# Editing a minibinder against a diguanylate cyclase

Target, a diguanylate cyclase sequence from an unclassified Gemmatimonadota bacterium: MTRSRCIYLDIDHFKQYNDKNGHAEGDAVLVKMARFLMRHVRAEEAVVRVGDDEFLVVLCNSDEDQTEHVVARLSAAAPTSAPVPFSMGWAARRNGETFENTVVRADHQLLAVRVDERRDLQKRRKKARPR

Starting binder, 90 residues: MLIFKFKNLDGYVLEIFMDENGKLEEPKGADSKLKDDYLEVGEKIIKAGEEIYKKAYSSKDSKEKKRDEIFKELIKAFFEILDEIFGDDQ

This is the structural model for those sequences.
Amino acid sequence: MTRSRCIYLDIDHFKQYNDKNGHAEGDAVLVKMARFLMRHVRAEEAVVRVGDDEFLVVLCNSDEDQTEHVVARLSAAAPTSAPVPFSMGWAARRNGETFENTVVRADHQLLAVRVDERRDLQKRRKKARPR
Amino acid sequence: MLIFKFKNLDGYVLEIFMDENGKLEEPKGADSKLKDDYLEVGEKIIKAGEEIYKKAYSSKDSKEKKRDEIFKELIKAFFEILDEIFGDDQ
């Protein structure tokens, strides 16, 4: 079944990154993140920044297999090519649902995406910490 | 600072940027190869941005507050435009 779908992405710990490195470096990361996404999505897939550290990939008239291919492509590229750790989730637009509400549902589905250790050291330590 | 990017069949994008003053820049990379629906989104968001910018420019708010309001209103307009153009399931 074809439906419009949204992939929602959120940069992990972006506030901490800005606090440590300054807003100029944060802005550069946002540009690099947008370029990473643009390199790995197709022409019919729009990339939009929708918040301070939040991105959206819009897939209009897609099916679940097409969406899974985009997610797989981003996940496969992220370890070597993503500028920073990020999480992503996705949802299919429901009949009569607004895109904004579809994004809210995608946000509830966020899963961390693996990035090379040189870019993901803080995140791996937090996942391994004891109670 | 990047707000919107659309990728055409040849890998080109319609890029819509907001500058450091919160003004929406004209699109770059717009060409006839961009899918018509995304061209329509781009045209509509630029028209909406012109009105949003004019309203914010006449305000006496700080630069940071103006930027935040412009960004919030652009994103709201973007979702409304998406709902208009891509919103039906038939």
């Amino acid at each position: 079944m074809t439906r419009s779908r949204c992939i929602y992405l959120d940069i992990d710990h972006f506030k901490q990154y800005n606090d440590k490195n300054g807003h100029a470096e944060g802005d550069a990361v946002l540009v690099k993140m947008a370029r990473f996404l643009m390199r790995h999505v197709r022409a019919e897939e729009a990339v939009v920044r929708v918040g301070d550290d939040e991105f959206l990939v819009v897939l209009c008239n897609s099916d679940e297999d097409q969406t899974e291919h985009v997610v797989a492509r981003l996940s496969a590229a992220a370890p070597t090519s993503a500028p920073v750790p990020f999480s992503m989730g996705w949802a299919a637009r429901r009949n009569g649902e607004t895109f904004e509400n579809t994004v809210v549902r995608a946000d509830h589905q966020l899963l961390a995406v693996r990035v090379d250790e040189r870019r993901d050291l803080q995140k791996r330590r937090k996942k391994a910490r004891p109670r | 600072m990047l707000i919107f990017k659309f990728k055409n069949l040849d890998g080109y994008v319609l890029e819509i940027f907001m500058d450091e003053n919160g003004k929406l820049e004209e699109p770059k990379g717009a060409d006839s190869k961009l899918k018509d629906d995304y061209l329509e989104v781009g045209e509509k968001i630029i028209k909406a941005g012109e009105e949003i910018y004019k309203k914010a420019y006449s305000s006496k708010d700080s630069k940071e507050k103006k930027r935040d309001e412009i960004f919030k209103e652009l994103i709201k307009a973007f979702f409304e435009i998406l709902d208009e153009i891509f919103g039906d399931d038939q």

The site centres on the target's E44–R49 strand. The binder's first strand pairs with it through backbone hydrogen bonds, from I3 to R49 and from K5 to V47. The binder's second helix covers a hydrophobic patch formed by target V48, V50, L56, V58, F99 and V103, and the loop after it reaches C60 and R93.

All structures and outcomes here are computed predictions, with no binding measurements behind them. Each round is compared with the parent sequence, the top-ranked design up to that point.

## Round 1: L9->K and F71->H

Binder L9, in a loop, rests against target A43. F71, on the second helix, lies across target R49, V50 and G51.

The variant ranks better and becomes the parent sequence. K9 contacts E44, H71 hydrogen-bonds to the R49 backbone, and binder D83 gains a salt bridge with R93, while binder L2 leaves A34. Polar side chains may suit these edges of the site, though neither edit is tested alone.

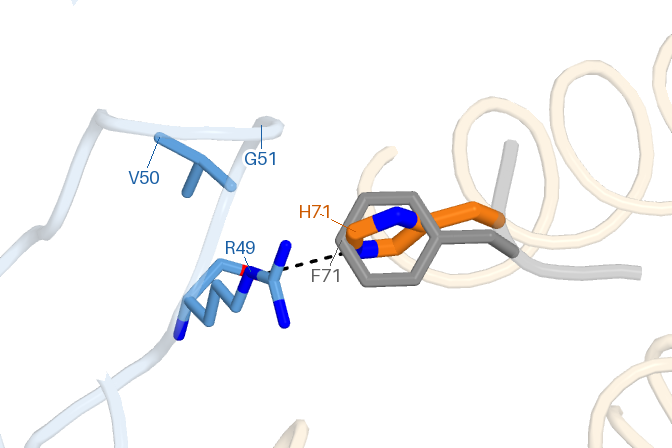
F71->H beside target R49, V50 and G51, with the old side chain gray, the new one orange and target residues blue. The close-ups each come from a single predicted structure, whose polar contacts are dashed; the text follows the consensus of the predictions, so the two can differ.

## Round 2: M1->W and I75->Y

Binder M1 leans on target R49, and I75 on the second helix meets V50.

Predicted binding is far weaker, and the edits are dropped. The model cannot place this binder reliably. Both replacements add aromatic bulk, so crowding at either position is possible.

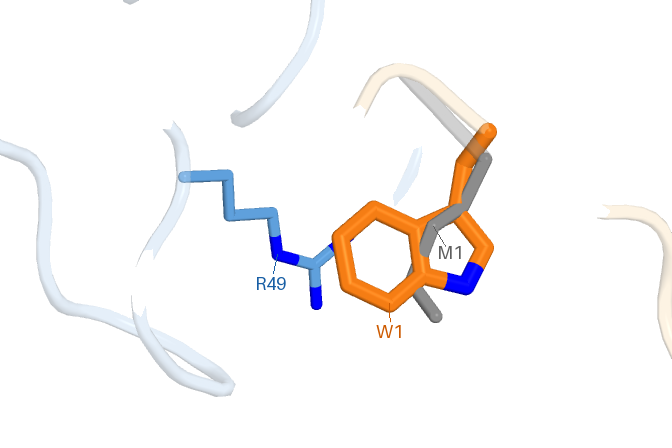
M1->W overlaid next to target R49.

## Round 3: G87->Y and Q90->D

Both positions are in the binder's tail. The G87 backbone hydrogen-bonds to target R93, and Q90 touches N95.

The ranking hardly moves, so the parent sequence stays. Y87 only grazes R93, and D90 brushes T2 and R3. The original tail contacts seem dispensable.

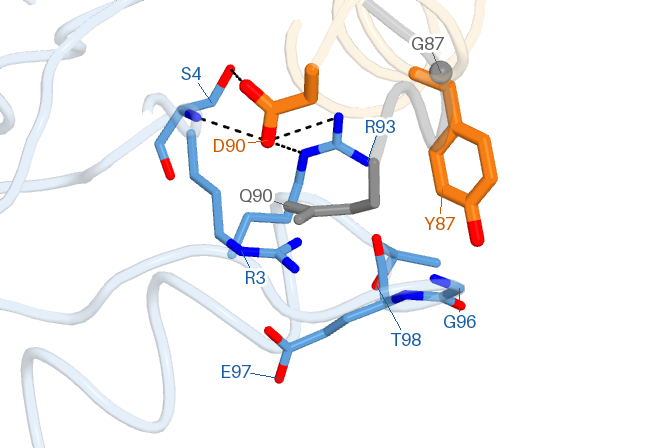
Q90->D and G87->Y with target R3, S4, R93 and G96–T98.

## Round 4: F79->Y and G87->E

Binder F79 sits among target L56, F99, E100 and V103. G87 makes its backbone hydrogen bond to R93.

Predicted binding is stronger, and both edits carry forward. Y79 keeps F99, E100 and V103 but loses L56, while E87 scarcely reaches R93. Binder K7 gains a hydrogen bond to the M38 backbone, and binder D68 comes near the like-charged target D52. Tyrosine may suit a pocket with a polar rim, but the contacts do not clearly explain the gain.

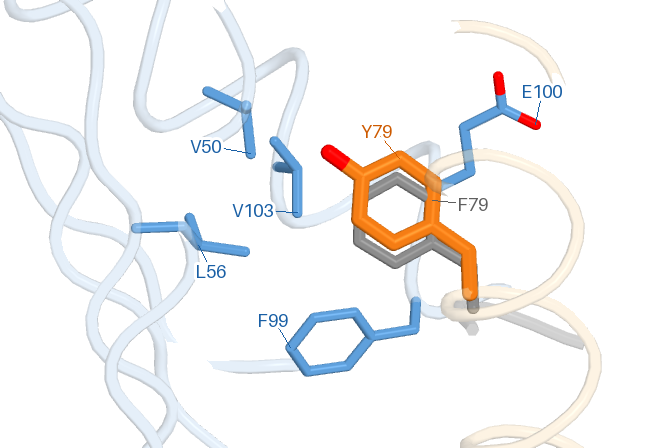
F79->Y among target V50, L56, F99, E100 and V103.

## Round 5: H71->S and L82->K

Binder H71 bonds to the target's R49 backbone and touches R49 and G51. L82, on the same helix, lies against V58 and F99.

This pair ranks far worse and is discarded. No dependable pose emerges. Lysine brings a charge to a hydrophobic surface, and serine may be too short to replace histidine; either could be responsible.

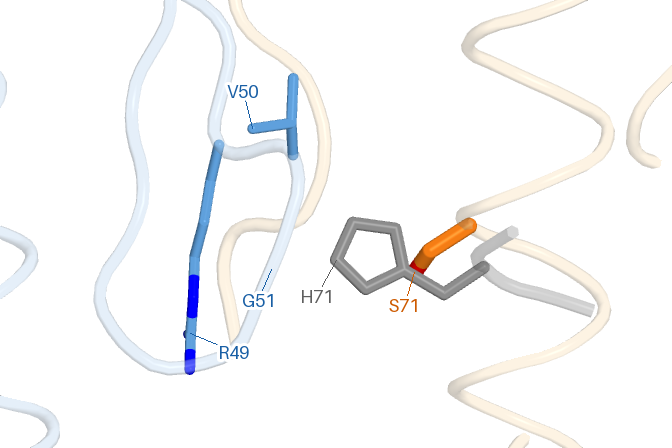
H71->S overlaid beside target R49, V50 and G51.

## Round 6: Y38->F and Y79->L

Binder Y38, on the first helix, covers target E44, E45 and A46 and hydrogen-bonds to the E44 backbone. Y79 contacts F99, E100 and V103.

Predicted binding is about level, leaving the parent sequence in place. F38 loses the hydrogen bond but keeps the packing and adds C60. L79 meets the same residues as tyrosine. Hydrophobic coverage appears to matter more than either hydroxyl.

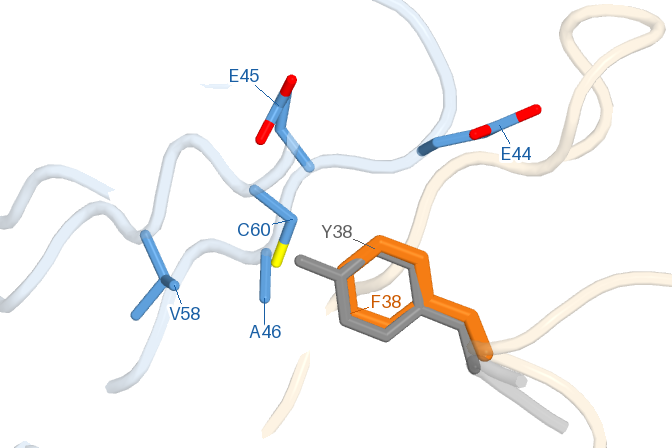
Y38->F with target E44, E45, A46, V58 and C60.

## Round 7: K5->H

Binder K5 pairs its backbone with target V47 and rests its side chain on M38.

The edit ranks better and joins the parent sequence. H5 makes the same contacts, while binder K7 loses its bond to the M38 backbone. A compact, mostly neutral ring may suit the methionine better than lysine does, but the contacts offer no explanation.

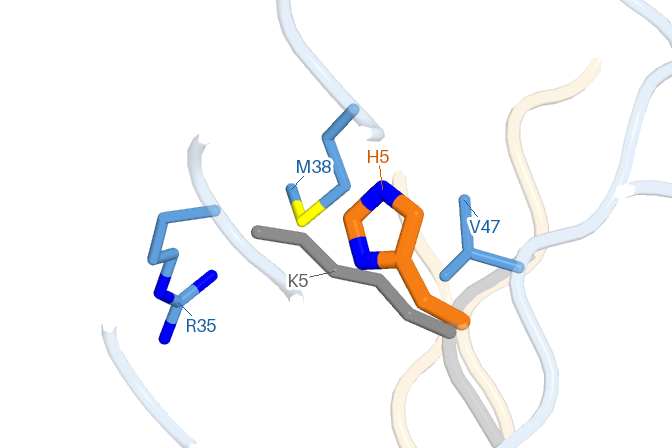
K5->H near target R35, M38 and V47.

## Round 8: I3->L and D88->P

Binder I3 pairs through its backbone with target R49. D88, in the tail, has no lasting target contact.

There is no real change in rank, and neither edit is kept. L3 preserves the pairing, as expected of a main-chain interaction. P88 settles against R93, and binder D83 stops packing against F99.

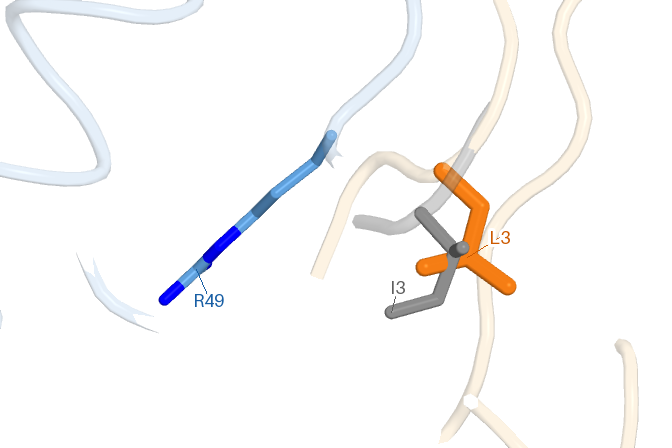
I3->L beside target R49.

## Round 9: Y79->A

Binder Y79 occupies the pocket lined by target F99, E100 and V103.

With alanine, predicted binding is far weaker, so tyrosine stays. The binder no longer has a trustworthy pose. Phenylalanine, tyrosine and leucine are all accommodated here, suggesting that the pocket needs a large hydrophobic group and that a methyl leaves it unfilled.

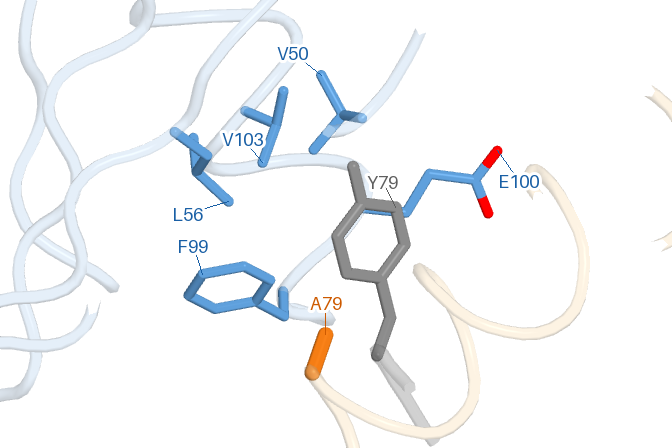
Y79->A with target V50, L56, F99, E100 and V103.

## Round 10: I3->L and E87->P

Binder I3 pairs with target R49, while E87 holds no consistent contact.

The variant ranks alongside the parent sequence and is set aside. L3 again keeps the pairing, and P87 skims R93. Binder Y38 and D88 gain hydrogen bonds to the C60 and G96 backbones, and H71 loses its packing on R49, with little net effect.

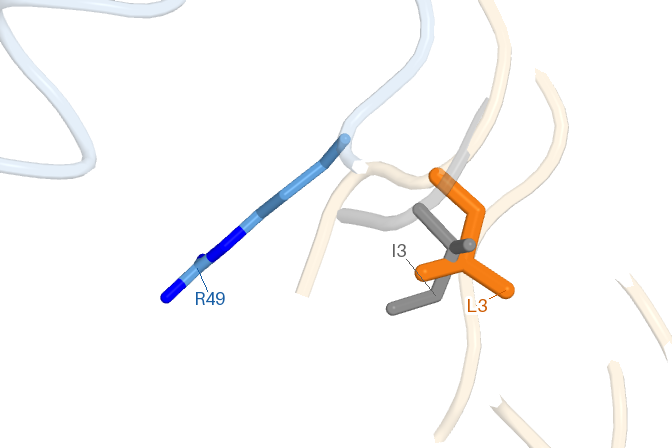
I3->L next to target R49.

## Round 11: K35->S

Binder K35 lies in a loop with no persistent contact to the target.

Predicted binding is essentially unchanged, and K35 remains. S35 also stays clear of the target, which probably explains the indifference.

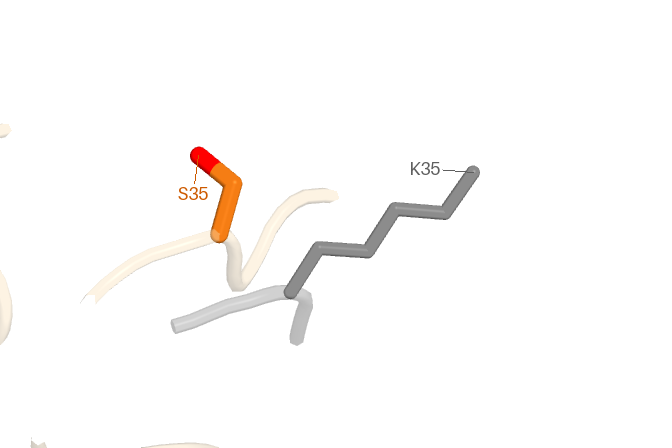
K35->S, with no target residue close enough to draw.

## Round 12: F6->M and L82->E

Binder F6, on the pairing strand, covers target A46. L82 contacts F99.

The result ranks far worse, and both edits are rejected. The model finds no convincing placement. As in round 5, a charge at position 82 is a plausible cause, although losing the F6 ring could also loosen the interface.

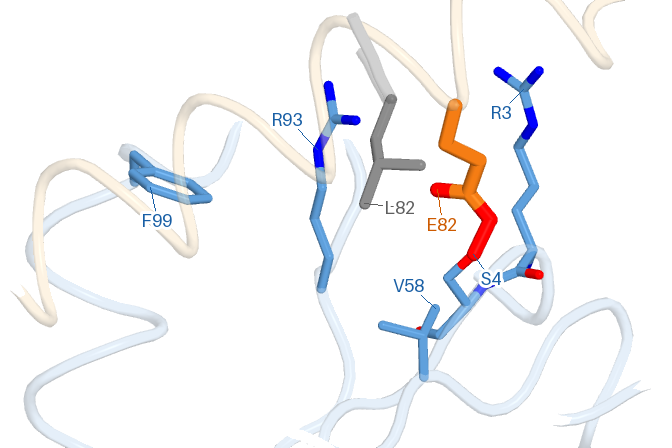
L82->E with target R3, S4, V58, R93 and F99.

## Round 13: Y79->H and D83->F

Binder Y79 touches target F99, E100 and V103. D83 forms a salt bridge with R93, hydrogen-bonds to the F99 backbone and contacts T98 and F99.

Predicted binding is far weaker, so the parent sequence stands. The binder shifts: H79 retains only F99, F83 lies against S4 and V58, and binder K7 loses its pairing with E45. Phenylalanine cannot make aspartate's polar bonds, and histidine may fill the pocket poorly. Their effects cannot be separated.

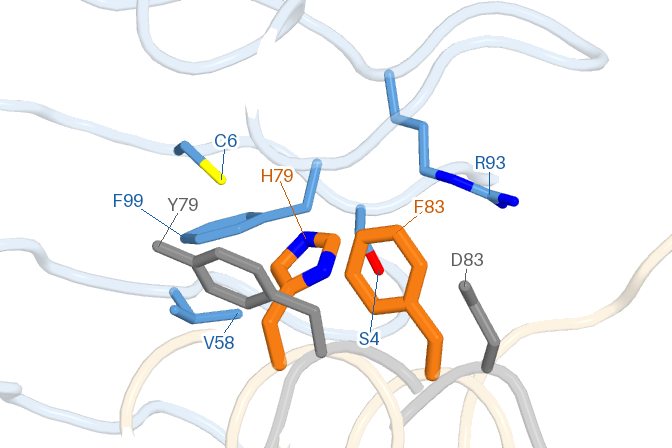
D83->F and Y79->H with target S4, C6, V58, R93 and F99.

## Round 14: M1->A and F4->Y

On the binder's first strand, M1 contacts target R49 and F4 contacts V48.

These edits rank far worse and go no further. The strand slips out of register. Binder L2 now pairs with E45 and V47, displacing the I3–R49 and H5–V47 bonds, while A1 moves to M38 and Y4 hardly reaches A46 and V47. The original side chains may help fix the alignment, one or both of them.

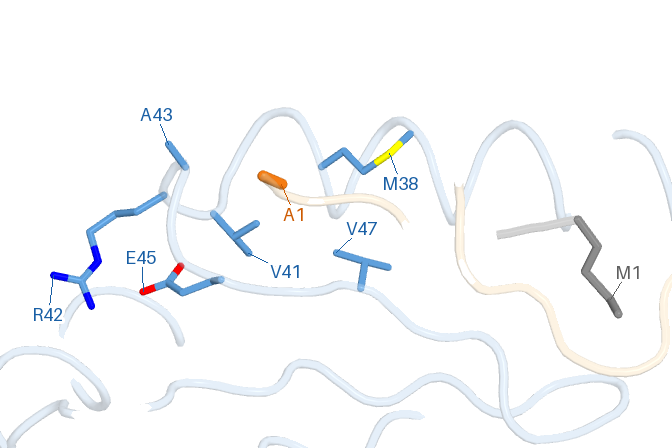
M1->A with target M38, V41, R42, A43, E45 and V47.

## Round 15: L82->H and D83->G

Binder L82 rests on target F99. Its neighbour D83 bridges to R93, bonds to the F99 backbone and touches T98.

Predicted binding is much weaker, and the pair is abandoned. In a shifted pose, H82 contacts V58 and bonds to the E44 backbone, while G83 only brushes S4 and R93. A new salt bridge from binder K76 to E100 does not compensate. Losing hydrophobic packing, losing the carboxylate and destabilizing the helix with glycine could all contribute.

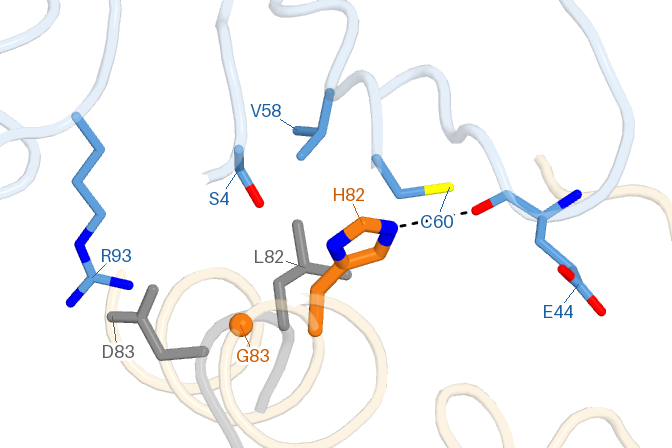
L82->H and D83->G with target S4, E44, V58, C60 and R93.

## Round 16: I75->Y

Binder I75 sits against target V50.

Tyrosine ranks far worse, so isoleucine is retained. Y75 still touches V50, and the contacts do not explain the loss. The ring may be too large for this spot. Since this edit is damaging alone, it could account for round 2 without any contribution from M1->W.

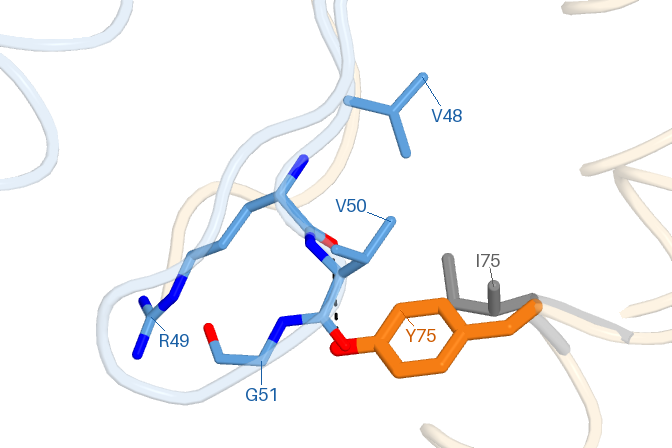
I75->Y beside target V48, R49, V50 and G51.

## Round 17: N8->M and F86->Y

Binder N8, at the end of the first strand, lightly touches target A43 and E44. F86, just past the second helix, covers C60.

Predicted binding is stronger, and this variant becomes the parent sequence. M8 remains marginal. Y86 keeps C60 and gains a hydrogen bond from its backbone to R93, while binder D83 loses its packing on F99. The new bond may help, but the gain belongs to the pair.

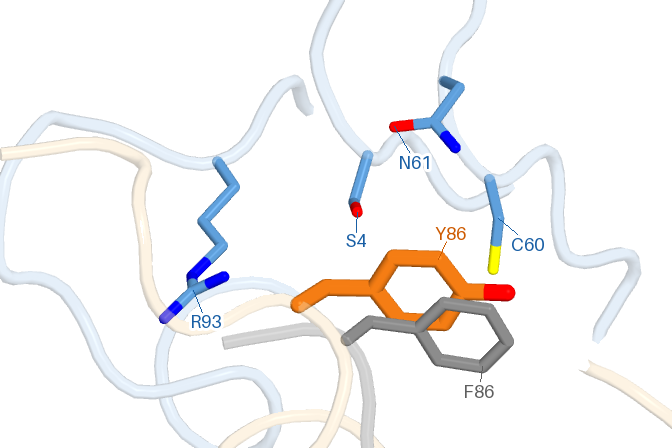
F86->Y with target S4, C60, N61 and R93.

## Round 18: L82->I

Binder L82 packs against target F99.

The rank holds steady, and leucine stays. I82 keeps the contact, binder D83 regains F99, and D88 picks up a salt bridge with R93 and a bond to the G96 backbone. This tolerance fits a preference for an aliphatic side chain at 82.

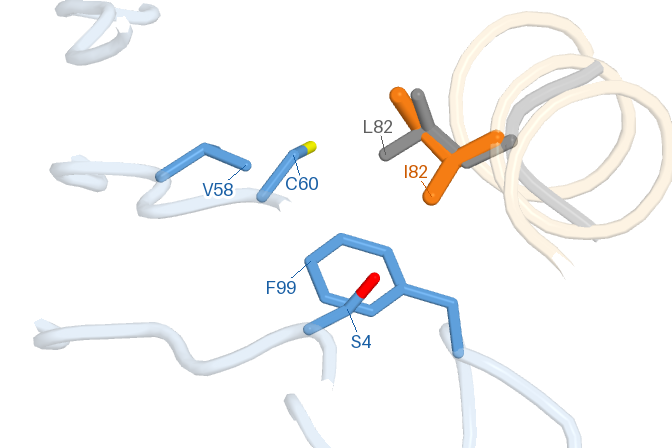
L82->I among target S4, V58, C60 and F99.

## Round 19: Y38->D

Binder Y38 lies over target E44 and A46 and hydrogen-bonds to the E44 backbone.

Aspartate ranks worse and is not adopted. D38 makes no sustained contact. Binder H5 gains contacts with A34 and V47, while L2 leaves M38. Because phenylalanine is tolerated in round 6, the likely cost is the missing ring, perhaps compounded by a negative charge near E44.

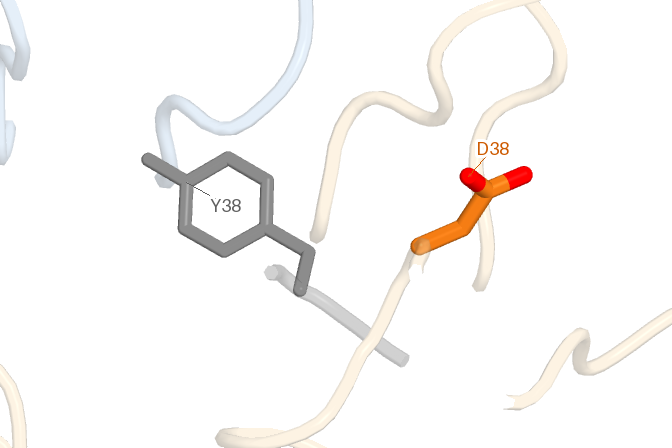
Y38->D, with no target residue close enough to draw.

## The final design

The best design comes from round 17 and carries K5->H, N8->M, L9->K, F71->H, F79->Y, F86->Y and G87->E. It ranks far better than the start, and its interface is predicted with confidence.

Final sequence: MLIFHFKMKDGYVLEIFMDENGKLEEPKGADSKLKDDYLEVGEKIIKAGEEIYKKAYSSKDSKEKKRDEIHKELIKAFYEILDEIYEDDQ

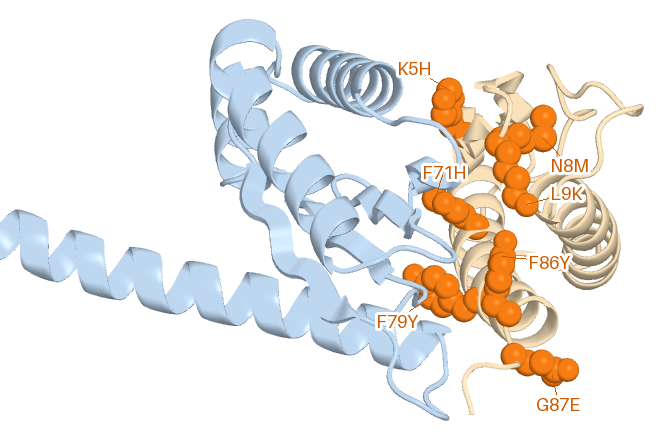
The final complex, with the target pale blue, the binder pale orange and side chains that differ from the start as orange spheres.

## What this target wants from a binder

The predictions favor a strand held in register along target E44–R49, paired through binder positions 3, 5 and 7. F4 and F6 cover V48 and A46, histidine outranks lysine at 5 beside M38, and position 3 accepts isoleucine or leucine. An aromatic ring at 38 is favored over aspartate for covering E44 and A46.

On the second helix, they favor hydrophobic side chains of the right size: isoleucine at 75 against V50, a large residue at 79 against F99 and V103, and leucine or isoleucine at 82. F78 covers V48 and V58 but is never varied. Around this core, the best design places H71 at the R49 backbone, D83 between R93 and the F99 backbone, and Y86 on C60. Position 35 and the tail from 87 onward appear forgiving.

The clearest edits to avoid are tyrosine at 75 and alanine at 79. Charged or polar residues at 82, loss of D83, and changes at 1, 4 or 6 also accompany far weaker predicted binding, though always alongside a second edit.